Scientist: The target is a type II toxin-antitoxin system RelE/ParE family toxin from a Flavobacteriales bacterium: MTLEVSTSARQRLLGIWKRIRDGSSVERAEKVEERLLLRANELLAEPLKGPPEPHLAELNEGHRFLLLGRYKIIYRIIGEVIHITDFFDTKQHPSRMRG

The starting nanobody, numbered sequentially along its chain, is: QVQLVESGGGLAQAGGSLRLSCAASGRTFSIRAMAWFRQPPGKEREFVAAGYVLGDITYYADSVKGRFTISRDNAKNTVYLQMNSLKPEDTAVYYCAAGRHFSGMDPDEYTYWGQGTQVTVSS

Predicted structure:
Amino acid sequence: MTLEVSTSARQRLLGIWKRIRDGSSVERAEKVEERLLLRANELLAEPLKGPPEPHLAELNEGHRFLLLGRYKIIYRIIGEVIHITDFFDTKQHPSRMRG
Amino acid sequence: QVQLVESGGGLAQAGGSLRLSCAASGRTFSIRAMAWFRQPPGKEREFVAAGYVLGDITYYADSVKGRFTISRDNAKNTVYLQMNSLKPEDTAVYYCAAGRHFSGMDPDEYTYWGQGTQVTVSS
Repeated sequence: MTLEVSTSARQRLLGIWKRIRDGSSVERAEKVEERLLLRANELLAEPLKGPPEPHLAELNEGHRFLLLGRYKIIYRIIGEVIHITDFFDTKQHPSRMRG
Repeated sequence: QVQLVESGGGLAQAGGSLRLSCAASGRTFSIRAMAWFRQPPGKEREFVAAGYVLGDITYYADSVKGRFTISRDNAKNTVYLQMNSLKPEDTAVYYCAAGRHFSGMDPDEYTYWGQGTQVTVSS
């Protein structure tokens, strides 16, 4: 199994990092980024760990999620690749979630 | 505050291999991502590979997938690019870059840059 972070998910993660840097500190932004990426990395050992994501169910593409604090890590498995599709802030409307 | 020094460039034959190294010094605790870019003769700088400092999170340009491998030795603050099955179009100056967050293909996301090392692949 390999893990791939999509361009869209990378952009979302960068947005989270910048917002925390601006509202708190670089050190806090680095810790949150580290926790999100380490949480996603757990999927290499346990790819089916996250339950199905109900807000993306209509796509019928097998999206799952992991929680970390207020964030969802949205992913799907295609063959031998785990695709991270979003780092979603649950304070935002679910229609902004990316599949 | 961070210095990056590339090494391992040189001349190779098509089908051959080279291993590039990039040693980081200075305030290396602030580095979260390291990457390789390259600039072919007469072309703009292009992305090759990147890795986040923790875990097995890596990213490759389509043109090098399956041939190049980025790896890291945390004890030496060094990142490597193993280049196999080399082709003449891999000829370029290869640059090491480092960033303070998970960075991707955009060079503007990287704060620190090395001086470059020449790789030449003859047919």

Colleague: All the structures and binding outcomes we discuss are computed predictions, not measurements.

Scientist: What happens with F to K at position 102, in the binder's CDR3?

Colleague: F102 rests against target V5, R10 and L37, with a backbone hydrogen bond to E33. The swap reduces predicted binding, so the starting design remains the incumbent. No reliable pose emerges, but a charged lysine probably suits the greasy valine and leucine poorly.

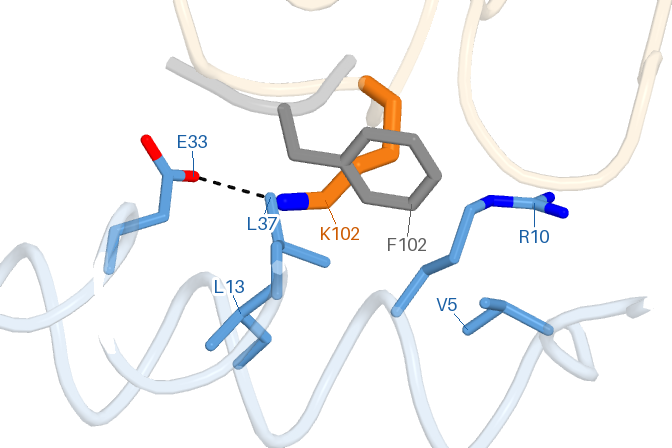
F to K at position 102 near target V5, R10, E33 and L37, with the old side chain gray, the new one orange and target residues blue. Here and below, any dashes link polar atoms that lie close in one sampled model; the text counts only contacts that most of the models share.

Scientist: And Y to F at position 52, in CDR2?

Colleague: Y52 lies against target L37. Predicted binding is greatly improved, and this variant becomes the incumbent. F52 reaches both L37 and L38, suggesting that this nonpolar patch prefers a ring without a hydroxyl. Other contacts shift too: binder R32 gains a salt bridge to target E34, for instance, while binder F102 loses target V5.

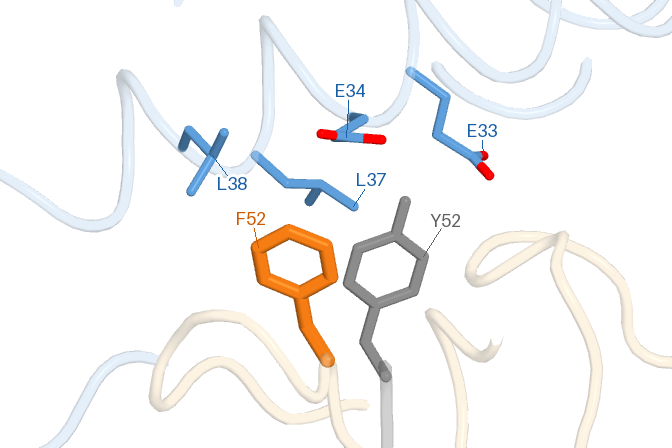
Y to F at position 52, beside target E34, L37 and L38.

Scientist: What about G to N at position 55 with R to K at position 100?

Colleague: G55 grazes target N41, while R100 forms a salt bridge with target E30. Together the swaps sharply reduce predicted binding and leave no trustworthy pose. CDR2 may need glycine's backbone flexibility, but the two effects can't be separated here.

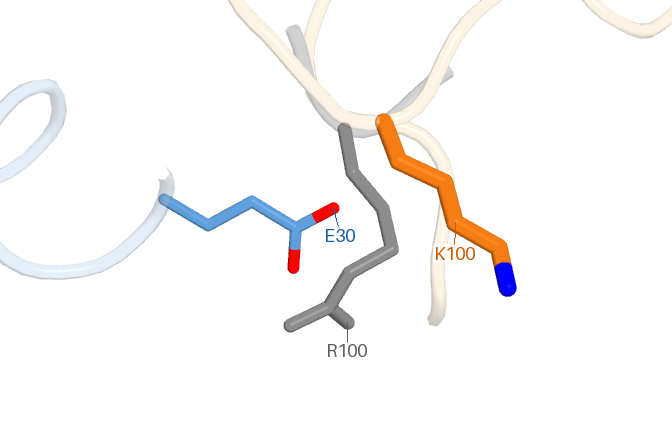
R to K at position 100, with target E30.

Scientist: How does S to Y at position 103 fare?

Colleague: S103, in CDR3, nestles against target L13 and L14, hydrogen bonds to E33, and makes backbone hydrogen bonds to R10 and E33. Predicted binding is much reduced. Y103 still bonds to R10 and E33, but loses both leucines and the backbone bond to E33. The ring is probably too large to sit where serine does.

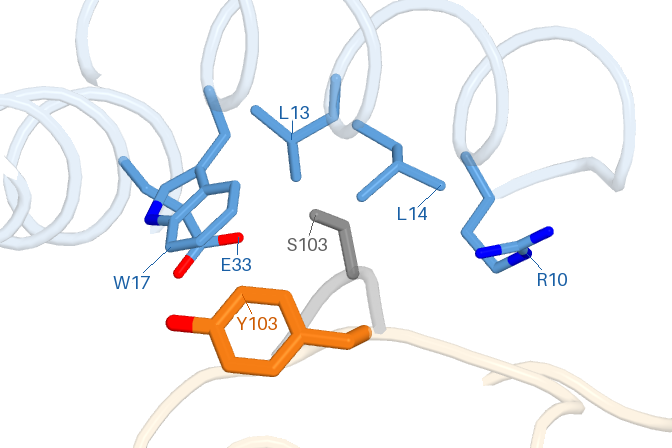
S to Y at position 103, among target R10, L13, L14 and E33.

Scientist: Suppose R to K at position 100 comes with M to T at position 105?

Colleague: R100 has its salt bridge to target E30, and M105 leans on target R10. This pair improves predicted binding, and both swaps carry forward. K100 touches E30 without the bridge, T105 still meets R10, and binder F102 regains target V5. That recovered packing may help, though neither swap can claim the credit alone.

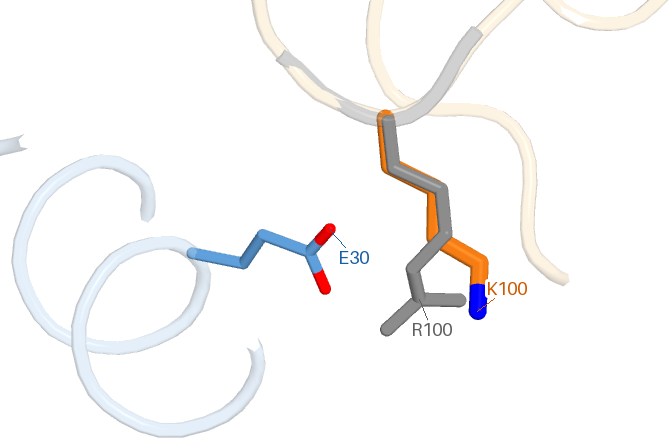
R to K at position 100, next to target E30.

Scientist: What of L to K at position 54, I to L at 57, T to F at 58 and Y to W at 59?

Colleague: In CDR2, L54 touches target E34, and I57 touches target L3, L37 and N41. T58 pairs backbone to backbone with target L3 and V5, adding another hydrogen bond to L3. Y59 covers target V5, S6, T7 and R10, hydrogen bonding to R10.

Predicted binding is reduced. K54 gains a salt bridge to E34, but L57 trades L37 for V5, F58 drops the extra bond, and W59 loses S6, T7 and the bond to R10. Those losses may outweigh the gain.

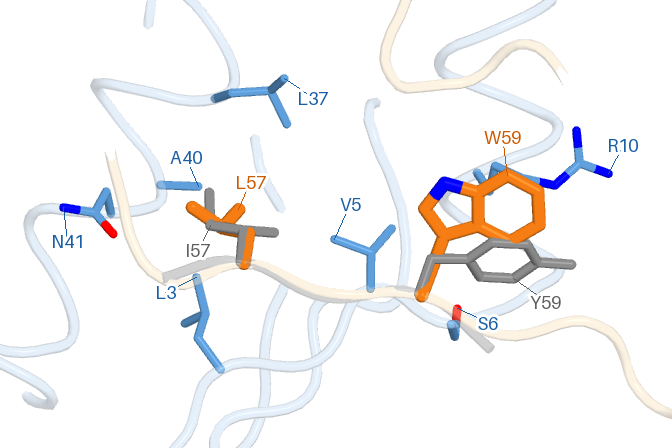
I to L at position 57 and Y to W at 59, near target L3, V5, R10 and N41.

Scientist: Take R to E at position 32, I to Q at 57, Y to R at 59 and H to L at 101.

Colleague: R32, in CDR1, bridges to target E34, while H101 touches target W17 and hydrogen bonds to E33. I57 and Y59 sit as just described. Predicted binding is heavily reduced, with no dependable pose. Repulsion is plausible, since the swaps would put an acid near target E34 and a base near target R10.

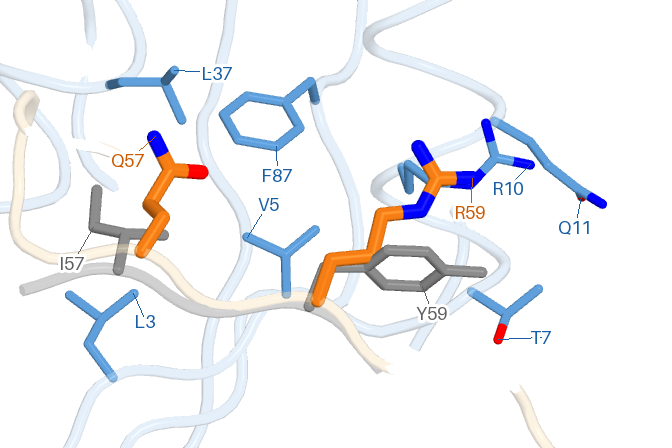
I to Q at position 57 and Y to R at 59, laid onto the incumbent's pose near target L3, V5, R10 and L37.

Scientist: And F to L at position 52 with T to K at position 58?

Colleague: F52 spans target L37 and L38, and T58 runs along the target strand at L3 and V5. The result is a large reduction in predicted binding. L52 reaches only L37, and K58 keeps the backbone pairing but not the extra bond to L3. Leucine may be too small for the patch, though either swap could be responsible.

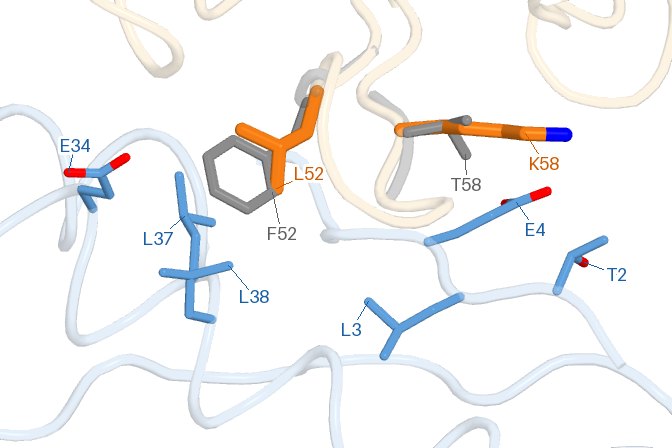
F to L at position 52 and T to K at 58, with target L3, E4, L37 and L38.

Scientist: What comes of Y to I at position 59 plus H to Q at position 101?

Colleague: Y59 lies across target V5, S6 and T7 and bonds to R10; H101 meets target W17 and bonds to E33. Predicted binding is essentially unchanged, so the incumbent stays. I59 still touches V5 and R10, and Q101 touches W17. Both hydrogen bonds vanish, which suggests that packing matters more at these positions.

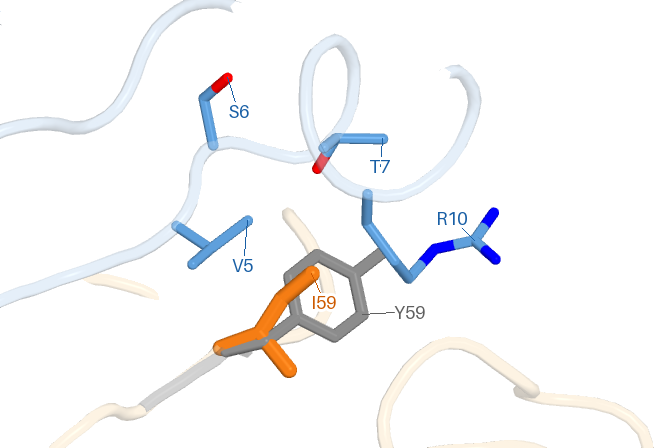
Y to I at position 59, alongside target V5, S6, T7 and R10.

Scientist: How about I to V at position 57 alone?

Colleague: I57 contacts target L3, L37 and N41. Predicted binding stays about level, and the swap isn't kept. V57 holds L3 and N41 but lets go of L37, and binder F102 loses target V5. Isoleucine's extra carbon seems dispensable.

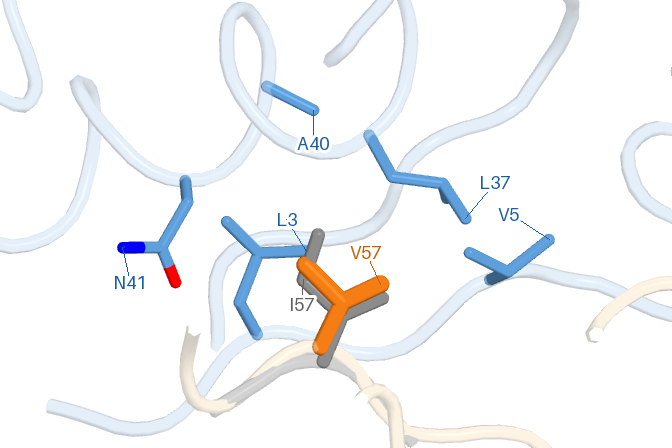
I to V at position 57, near target L3, L37 and N41.

Scientist: Now consider L to R at position 54, I to V at 57, T to L at 58 and K to R at 100.

Colleague: L54 and K100 touch target E34 and E30 respectively, I57 meets target L3, L37 and N41, and T58 pairs with the target strand. Predicted binding is improved, making this the incumbent.

R54 adds a salt bridge to E34, V57 and R100 keep their predecessors' contacts, and L58 preserves the backbone pairing. Binder R32 also gains a bridge to target E30. Better charge matching along this acidic helix is a likely reason, although no swap is isolated as the cause.

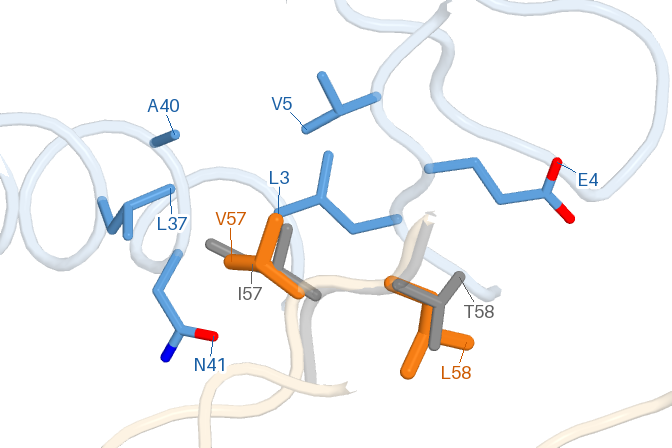
I to V at position 57 and T to L at 58, beside target L3, V5, L37 and N41.

Scientist: What does Y to D at position 59 do alongside R to I at position 100?

Colleague: In this incumbent, Y59 covers target S6, T7 and R10, and R100 touches target E30. Predicted binding is strongly reduced. D59 forms a salt bridge with R10 but leaves S6 and T7, while I100 moves to target W17. The new charge pair apparently can't make up for what is lost.

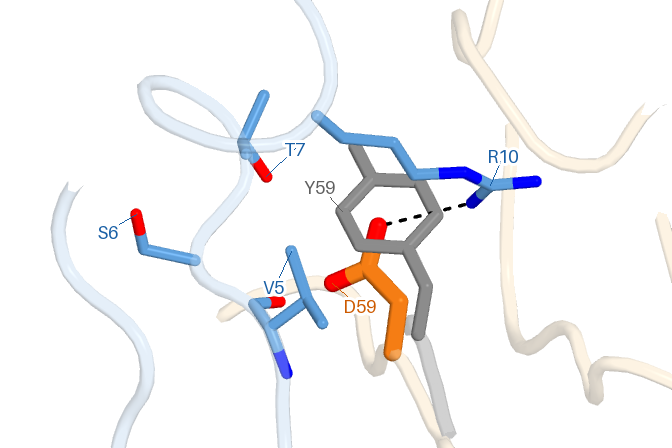
Y to D at position 59, with target S6, T7 and R10.

Scientist: And R to G at position 54 with S to Y at position 103?

Colleague: R54 bridges to target E34, and S103 bonds to target R10 and E33 beside L13 and L14. These swaps greatly reduce predicted binding. G54 only brushes target L38, and Y103 touches R10 and the leucines without any of serine's hydrogen bonds. Losing polar anchors in both loops probably explains it.

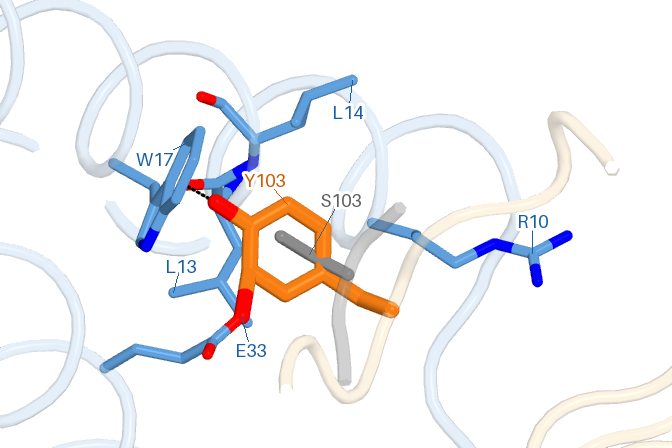
S to Y at position 103, near target R10, L13, L14 and E33.

Scientist: What about R to K at position 54, L to V at 58, F to Y at 102 and S to F at 103?

Colleague: R54 pairs with target E34, L58 follows the target strand, F102 covers target V5 and L37, and S103 bonds to target R10 and E33. Predicted binding is reduced by a wide margin.

K54 and V58 preserve the bridge and the strand pairing. However, F103 takes over V5 and L37 and makes no bond to E33, while Y102 lies against E33 instead. This rearrangement of CDR3 looks like the main cost, though the swaps come together.

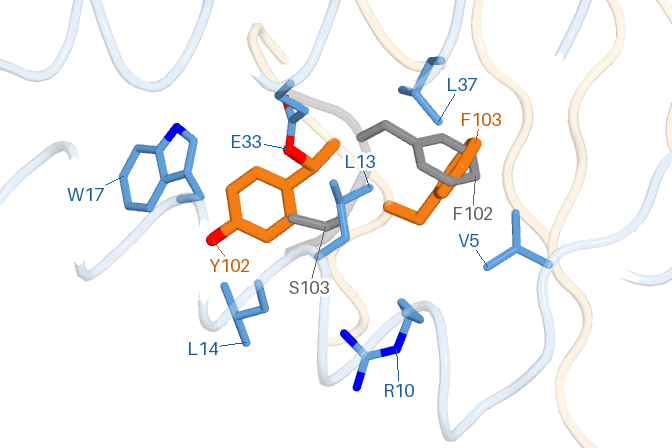
F to Y at position 102 and S to F at 103, among target V5, R10, E33 and L37.

Scientist: Suppose we pair R to Y at position 32 with S to Y at position 103?

Colleague: R32 bridges to target E30 and E34, despite the like charge of target K31 nearby, and S103 holds target R10 and E33. Predicted binding is far reduced, and the binder can't be placed with confidence. Tyrosine at 103 is costly by itself, and removing the charge at 32 may add to that.

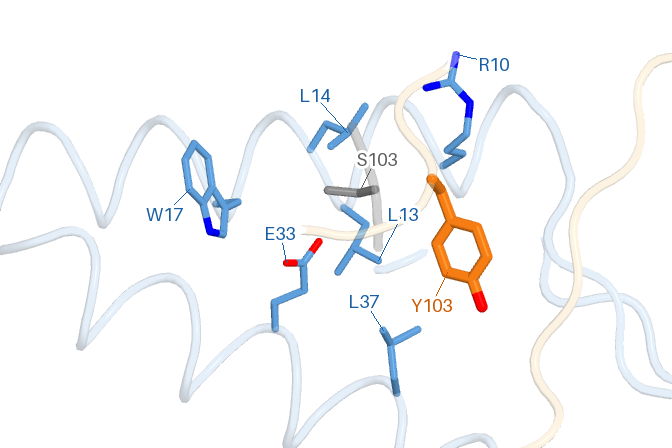
S to Y at position 103, with target R10, L13, L14, W17 and E33.

Scientist: How do R to Y at position 32, V to F at 57, H to F at 101 and G to S at 104 fare?

Colleague: R32 has those same bridges, V57 meets target L3, L37 and N41, H101 meets target W17 and E33, and G104 skims target L14. The variant shows severely reduced predicted binding and no credible pose. Lost charge or crowding could be responsible, but there are no contacts to tell us which.

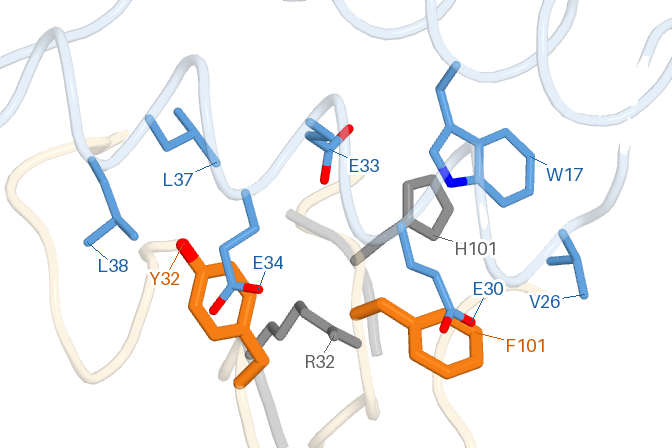
R to Y at position 32 and H to F at 101, laid onto the incumbent's pose near target W17, E30, E33 and E34.

Scientist: And F to N at position 102 by itself?

Colleague: F102 sits against target V5 and L37, with its backbone bond to E33. That single swap greatly reduces predicted binding. The pose is uncertain, but as with lysine, a polar side chain seems a poor substitute for the ring on this nonpolar surface.

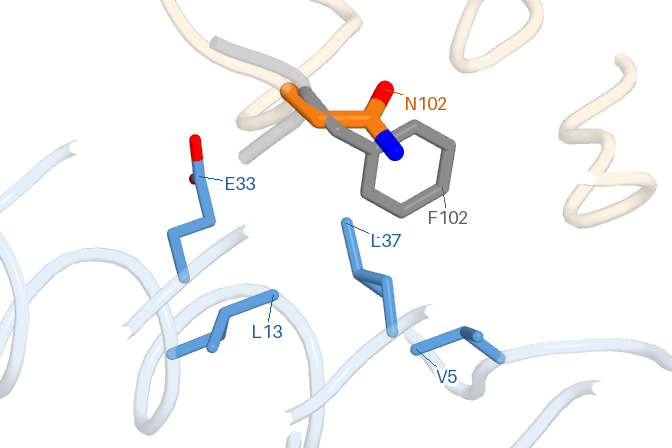
F to N at position 102, beside target V5, L13, E33 and L37.

Scientist: What happens with R to K at position 54 and Y to E at position 59?

Colleague: R54 bridges to target E34, and Y59 covers target S6, T7 and R10. Predicted binding is much reduced. K54 keeps its bridge and E59 makes one to R10, but the S6 and T7 contacts disappear, as does binder R32's bridge to target E30. As with aspartate, an acid at 59 may give up too much packing, though neither acid is tried alone.

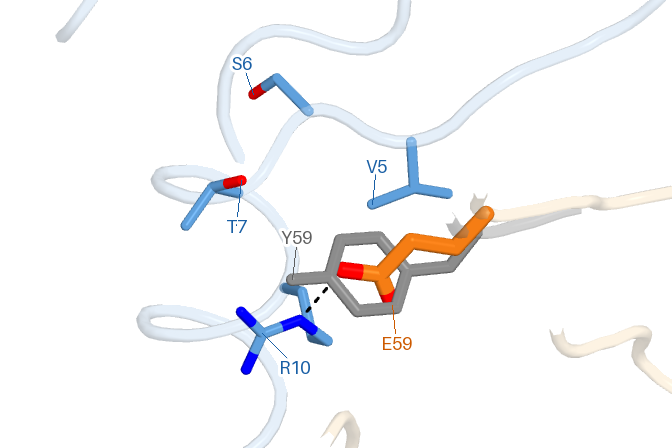
Y to E at position 59, near target V5, S6, T7 and R10.

Scientist: Which design comes out best overall?

Colleague: The incumbent, carrying Y to F at position 52, L to R at 54, I to V at 57, T to L at 58 and M to T at 105, with position 100 back to arginine. Its predicted binding is greatly improved over the start, and its interface is modelled with confidence.

Its sequence is: QVQLVESGGGLAQAGGSLRLSCAASGRTFSIRAMAWFRQPPGKEREFVAAGFVRGDVLYYADSVKGRFTISRDNAKNTVYLQMNSLKPEDTAVYYCAAGRHFSGTDPDEYTYWGQGTQVTVSS

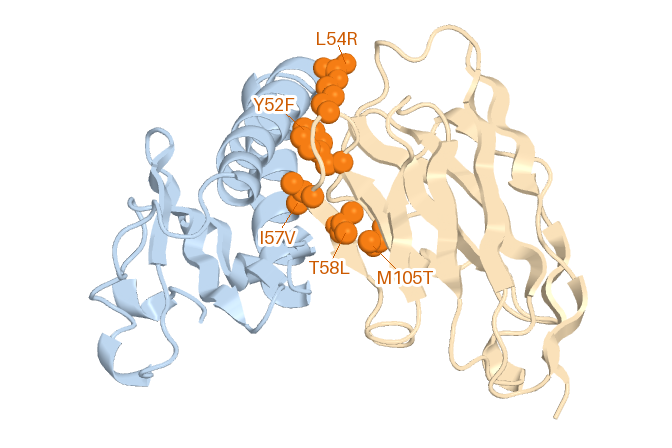
The whole final complex, with the target pale blue, the binder pale orange and side chains that differ from the start as orange spheres.

Scientist: So what does this target want from a binder?

Colleague: The predictions favor phenylalanine at binder position 52, against target L37 and L38, and at 102, against target V5 and L37. At 103 they favor a small hydrogen-bonding serine between target R10 and E33. Single swaps support all three choices.

With less certainty, since the evidence comes from combined swaps, they favor arginine at binder positions 32 and 54 and either arginine or lysine at 100, facing target E30 and E34. Binder position 57 accepts valine or isoleucine, and 58 works mainly through backbone pairing with the target strand. Tyrosine or isoleucine at 59 can lie against target R10, and histidine or glutamine at 101 against target W17.

The predictions disfavor lysine or asparagine at 102 and aromatic bulk at 103. Variants that put a charge at 59 or remove the positive charge at 32 also fare badly, and a new salt bridge is no assurance of better predicted binding when packing is lost with it.